Engineer: The target is a DUF4160 domain-containing protein from Rhodospirillales: MRNTPQPIGLGPHLTGLPGVIWLRRGGSDEPVVIAVTPSMRPEPNRMTTLMLEPLVMQISGGLYQDEFTKVSSWIMANRDLIDLVWEGEIKTLEEASSRVRKAPAPGWR

The starting nanobody, numbered sequentially, is: EVQLVESGGGLVQAGGSLRLSCAASGFTVGDKLMTWYRQAPGKEREWVAAINPNGDIKYADSVKGRFTISRDNSKNTVYLQMNSLKPEDTAVYYCNVYILVSAFYVKRYWGQGTQVTVSS

Structure prediction before any mutation:
């Protein structure tokens, strides 16, 4: 049996964002991160990784500014969910779906 | 293979200035998220400043307006210019890089640190 955590992919119908947000459990020494893909396919060369601490910043320049702004607002609205998945308290898409909030209306920072 | 070497720390009077350097090898500083952290005795390591490949820069509120992060890609070096120093800035300052090891995973690397001591 495999014990490696699988990422949870949250599609546009759950997040209100145009791409897939990927959440996962973190390791003990890893910084908190999420990943974003522009499609439902997890392609490494099309994935943008976002560092959440101390502030939300792209590790790569993969998102356009308007996309980054929307994802940042979603992160702020869902930080508790992201942390619960990172800590291993939420392990399945079904659990995450019950808590996920859609991205707030524009008014971005 | 990834190495970060901080320098430029020292003893300075309150109100003074120091410039820290972080010389990097094993990667190109302009391609990575580079950060400065600091750790005072008995306290947890706290973030100070960051610069990413796009040139986006962020600062902790406690240093905003006094500290400036920059980089020189030709020297593969990141800097922290620290002005108007206060005794509360006394700490070991660490350079840090975040490197993607796969699509979903990031590894963090630290330098050895450089001591900054601000006397009243």
């Amino acid at each position: 049996m495999r014990n490696t955590p699988q990422p949870i992919g949250l599609g546009p119908h759950l997040t209100g964002l145009p791409g897939v947000i990927w959440l996962r459990r973190g390791g003990s020494d890893e910084p908190v991160v999420i990943a974003v893909t522009p499609s439902m396919r997890p392609e490494p060369n099309r994935m943008t990784t976002l560092m959440l601490e101390p502030l939300v910043m792209q590790i790569s320049g993969g998102l356009y500014q308007d996309e980054f702004t929307k994802v940042s607002s979603w992160i702020m609205a869902n930080r508790d969910l992201i942390d619960l998945v990172w800590e291993g308290e939420i392990k399945t898409l079904e659990e995450a779906s019950s808590r996920v909030r859609k991205a707030p209306a524009p008014g971005w920072r | 293979e990834v190495q970060l070497v901080e320098s430029g720390g020292g003893l300075v009077q309150a109100g003074g200035s120091l410039r820290l350097s972080c010389a990097a090898s094993g990667f190109t500083v302009g391609d990575k998220l580079m950060t400065w952290y600091r750790q005072a005795p008995g306290k947890e390591r706290e973030w100070v400043a960051a610069i990413n490949p796009n040139g986006d820069i962020k600062y902790a509120d406690s240093v905003k307006g006094r500290f400036t992060i920059s980089r020189d890609n030709s020297k593969n070096t990141v800097y922290l210019q620290m002005n108007s120093l206060k005794p509360e800035d006394t700490a070991v300052y660490y350079c840090n890089v975040y490197i993607l090891v796969s699509a979903f995973y990031v590894k963090r690397y630290w330098g050895q640190g450089t001591q900054v001591t601000v006397s009243s």

Analyst: Every structure and outcome here is computed, not measured.

Engineer: The first candidate changes the binder's K to L at position 58 and A to S at 103. K58 lies against target L55 and M57, while A103 meets target M47 and makes a backbone hydrogen bond to T49.

Analyst: Predicted binding is about the same, so the starting design remains the template. L58 keeps both contacts, suggesting lysine's charge is dispensable, while S103 only grazes its partners.

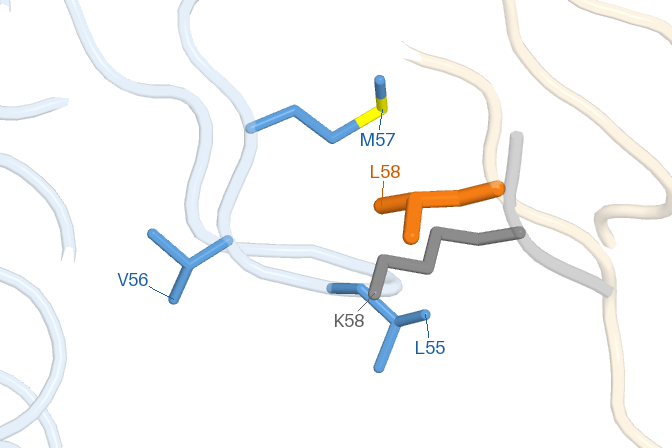
K to L at position 58 near target L55 and M57, with the old side chain gray, the new orange and target residues blue. In every panel, a dashed line is a polar contact in that particular model; the text follows the consensus of the predictions, so the two can differ.

Engineer: What about L to D at position 33, in CDR1, and Y to G at 105, in CDR3? L33 nestles against target M51, M57 and I59, and Y105 against E30.

Analyst: That brings a large predicted loss, and the complex cannot be modelled reliably. Aspartate probably suits that greasy patch poorly, though glycine could also loosen CDR3.

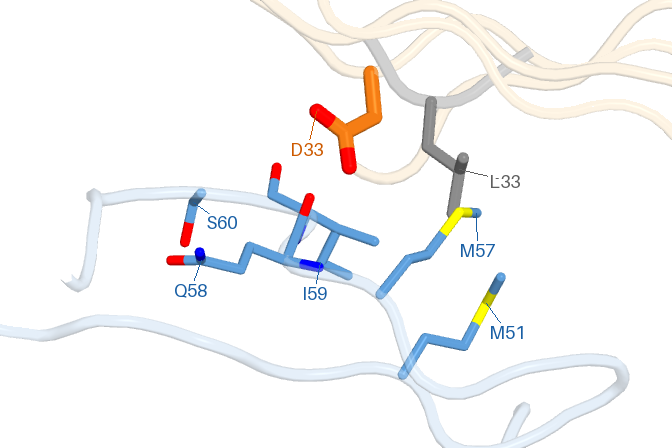
L to D at position 33, near target M51, M57 and I59.

Engineer: Next come N to L at position 52, in CDR2, and Y to V at 105. N52 touches target M57 and hydrogen-bonds to the Q58 backbone; Y105 rests on E30.

Analyst: Predicted binding is stronger, and this becomes the template. L52 keeps M57 without the hydrogen bond, and V105 only brushes R24 and E30. Binder P53 gains target I59, though binder L33 loses M51. Leucine may suit methionine better, but neither mutation is isolated.

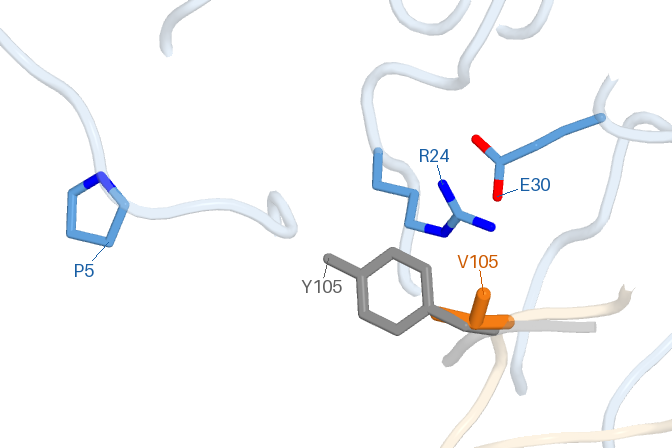
Y to V at position 105, near target R24 and E30.

Engineer: And K to W at position 58 with L to Q at 100? K58 now touches target L55, and L100 touches T49.

Analyst: It is predicted to bind worse. Q100 hydrogen-bonds to T49 and S60, but W58 makes little contact, and binder L52 and P53 lose their partners. The new bonds apparently fail to repay the lost packing.

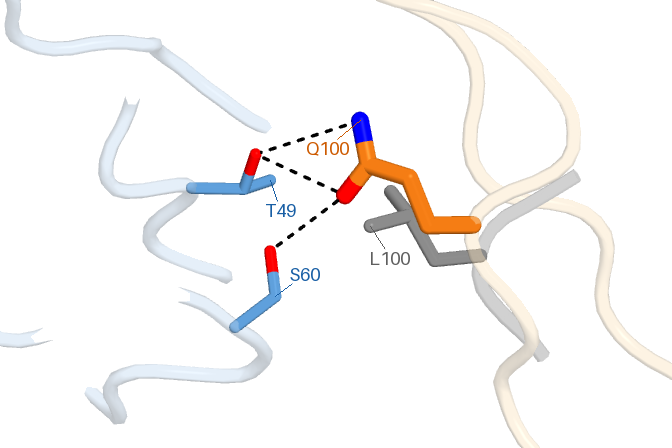
L to Q at position 100, near target T49 and S60.

Engineer: Take A to T at position 50 and V to I at 106. A50 grazes target M57; V106 sits among target P31, V33, M51 and I59.

Analyst: The pair is expected to reduce affinity. T50 reaches M57, and I106 adds a backbone hydrogen bond to E30 but loses M51. Binder P53 also leaves target I59, so extra bulk may shift the fit.

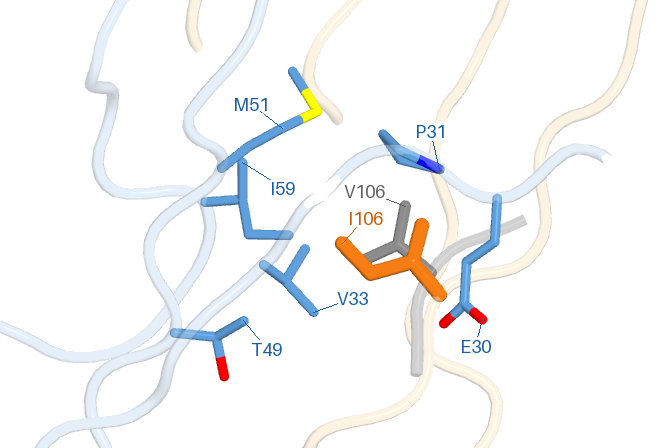
V to I at position 106, among target P31, V33, M51 and I59.

Engineer: How about L to Y at position 33 and F to R at 104? L33 touches target M57 and I59. F104 contacts target P7, W22, R24, A35, M47 and T49, with a backbone hydrogen bond to R24.

Analyst: Predicted binding is weaker. Y33 retains only I59, and R104 only M47 and the backbone bond. Both sites probably prefer less polar side chains.

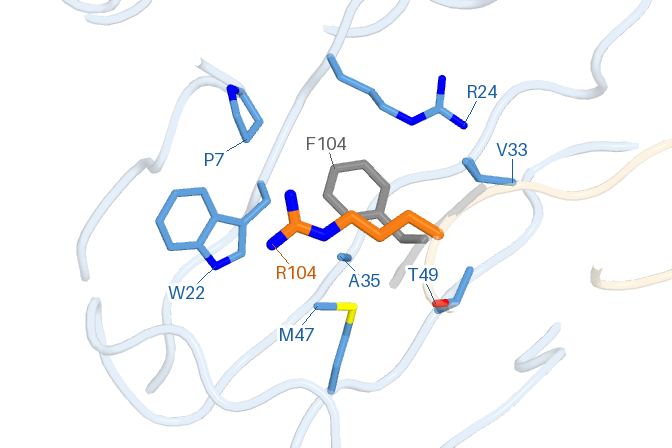
F to R at position 104, near target W22, R24 and M47.

Engineer: Now M to F at position 34, which has no consistent target contact, and F to L at 104, in that same pocket.

Analyst: A predicted gain makes this the template. L104 keeps P7, W22, A35 and the R24 bond, trading M47 and T49 for I34. Leucine may fit the pocket better, although F34, still without contact, could help by shaping the nanobody.

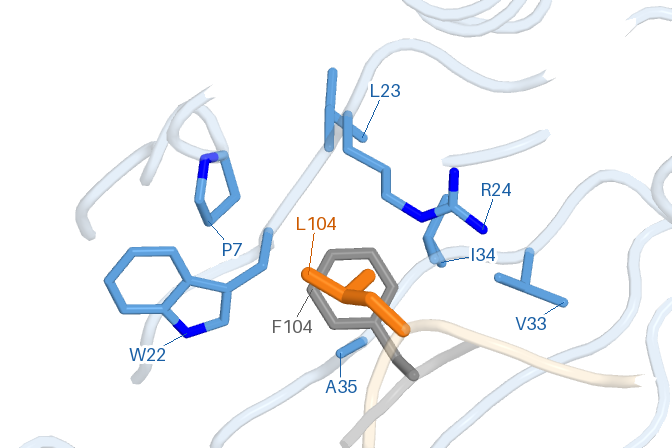
F to L at position 104, near target W22, R24, I34 and A35.

Engineer: What of S to K at position 102 and R to Q at 108? S102 skims target T49, and R108 skims D29 and P31.

Analyst: Predicted affinity hardly moves, so the template stays. K102 has no lasting contact and Q108 grazes P31. Binder A103 loses its T49 bond and L104 loses W22, without evident cost.

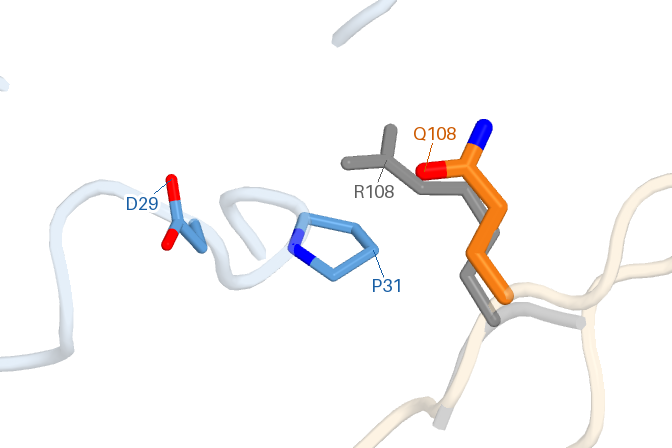
R to Q at position 108, near target D29 and P31.

Engineer: Consider L to I at position 52, beside target M57, and V to Q at 106, amid target P31, V33, M51 and I59.

Analyst: Predicted binding is far weaker, with no trustworthy arrangement of the complex. A polar amide in valine's hydrophobic niche is a plausible cause, but isoleucine's branching may contribute.

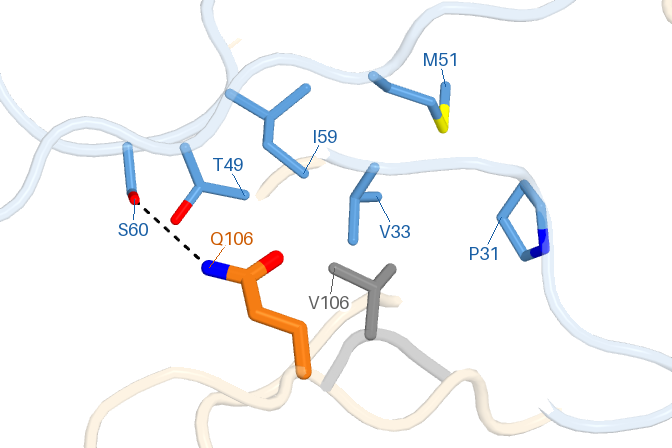
V to Q at position 106, among target P31, V33, M51 and I59.

Engineer: And L to Y at position 52 with L to A at 100? Those leucines touch target M57 and T49, respectively.

Analyst: This candidate is predicted to bind much worse. Y52 still meets M57, while A100 loses T49 and only brushes I59 and S60. Shortening that side chain may leave a gap, though the contacts hardly explain so large a drop.

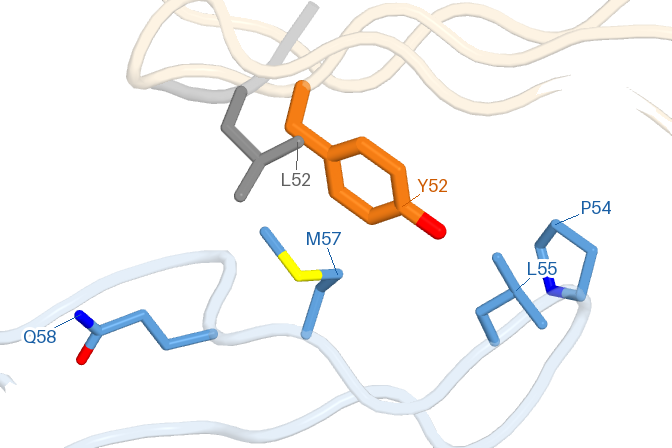
L to Y at position 52, near target L55 and M57.

Engineer: Next are D to N at position 31 and V to I at 101. Neither residue steadily touches the target.

Analyst: Predicted binding is essentially unchanged, and the template stands. Both replacements also lack steady contact, which probably explains the tolerance.

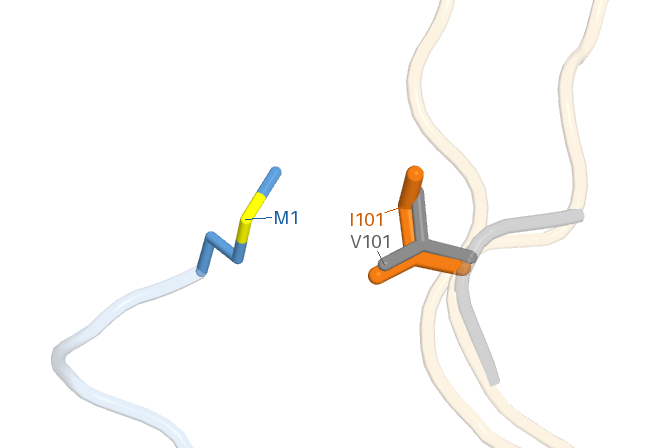
V to I at position 101, with target M1.

Engineer: What about A to L at position 103 and R to A at 108? A103 has its contact with target M47 and backbone bond to T49; R108 grazes D29 and P31.

Analyst: The result is a predicted loss. L103 keeps M47 but loses the bond, A108 skims P31, and binder L33 loses target I59. That bond has vanished before at no apparent cost, so leucine's bulk may matter more.

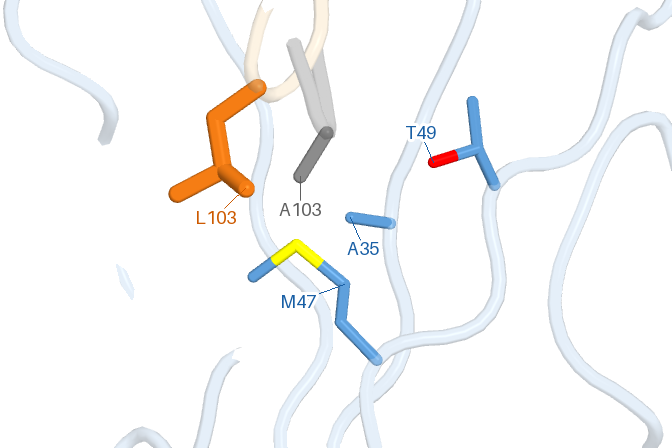
A to L at position 103, near target M47 and T49.

Engineer: Take P to Y at position 53, against target I59, and V to W at 106, in its niche of target P31, V33, M51 and I59.

Analyst: These are expected to reduce affinity sharply. Y53 adds S60 and a hydrogen bond to the G61 backbone. W106 exchanges V33 and M51 for T49, while binder L100 and A103 lose their hold. Tryptophan may be pushing CDR3 out of place.

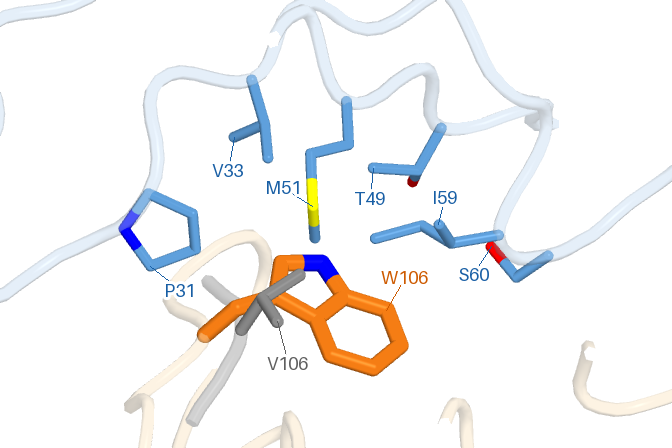
V to W at position 106, near target P31, T49 and I59.

Engineer: How about V to I at position 101, which lacks contacts, with L to M at 104? L104 touches target P7, W22, R24, I34 and A35.

Analyst: It is predicted to bind about equally, leaving the template in place. M104 swaps P7 for L23 and keeps the R24 bond. Since I101 seemed neutral earlier, the pocket apparently accepts either hydrophobic chain.

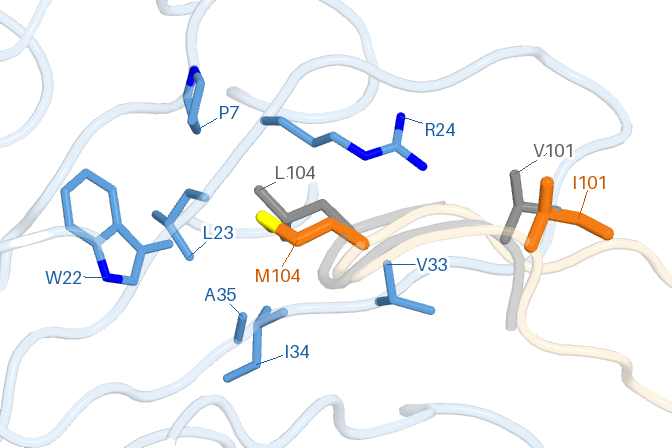
L to M at position 104 and V to I at 101, with target W22, R24, I34 and A35.

Engineer: Now Y to R at position 98 and R to E at 108. Y98 leans on target P31 and M51; R108 skims D29 and P31.

Analyst: Together they are expected to enhance affinity, and this becomes the template. R98 keeps M51 and hydrogen-bonds to the E53 backbone, while E108 settles against P31. Binder L33 regains M51, though L104 loses W22 and V106 loses V33. Arginine's long chain may supply both packing and a polar anchor, but the credit cannot be separated.

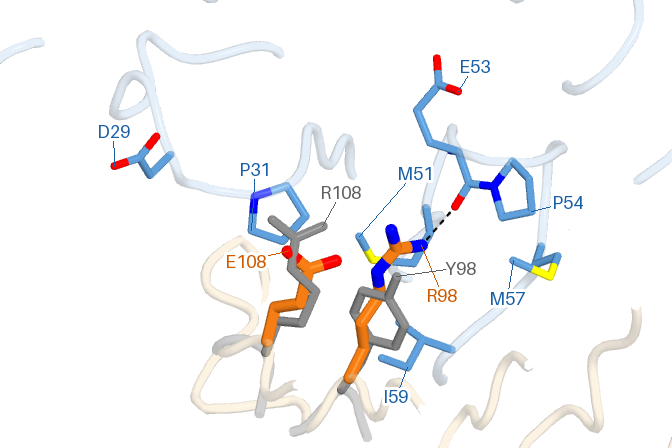
Y to R at position 98 and R to E at 108, near target P31, M51 and E53.

Engineer: And L to H at position 52 with P to T at 53? L52 touches target M57, and P53 touches I59.

Analyst: Predicted binding weakens. H52 moves to I59 and bonds to its backbone, T53 has no steady contact, and binder L33 loses I59. Again, a hydrogen bond seems poor compensation for disturbed packing.

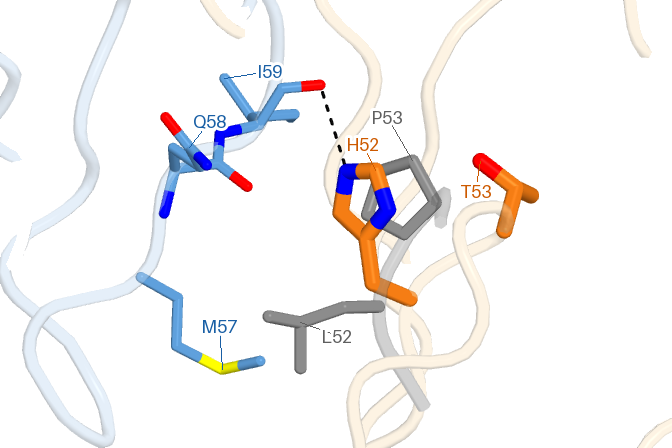
L to H at position 52 and P to T at 53, near target M57 and I59.

Engineer: Which design is best overall?

Analyst: The template carrying F34, L52, R98, L104, V105 and E108, which is predicted to bind far better than the start: EVQLVESGGGLVQAGGSLRLSCAASGFTVGDKLFTWYRQAPGKEREWVAAILPNGDIKYADSVKGRFTISRDNSKNTVYLQMNSLKPEDTAVYYCNVRILVSALVVKEYWGQGTQVTVSS

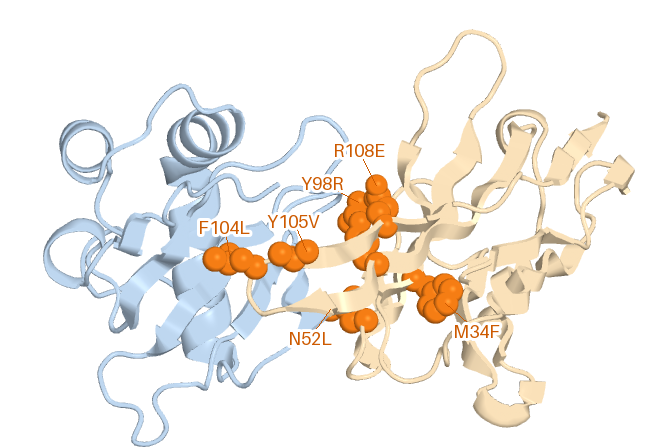
The whole final complex, with the target pale blue, the binder pale orange and side chains differing from the start as orange spheres.

Engineer: What does this target want from a binder?

Analyst: The predictions favor moderately sized hydrophobic side chains. Binder L33, L52, P53 and V106 cover the target strands around M51, M57 and I59, while framework W47 meets target P54 and L55. Binder position 104 suits leucine or methionine beside target I34 and A35, with its backbone bonded to R24. Near target M47 and T49, leucine at binder position 100 and a small residue at 103 are favored, as is R98 reaching target E53 when paired with E108. Binder positions 31, 101 and 102 look tolerant.

The predictions disfavor charged or polar replacements at 33, 104 and 106, bulky rings at 52, 53 and 106, and hydrogen bonds bought at the expense of packing. Because the mutations come in pairs, each preference is an inference.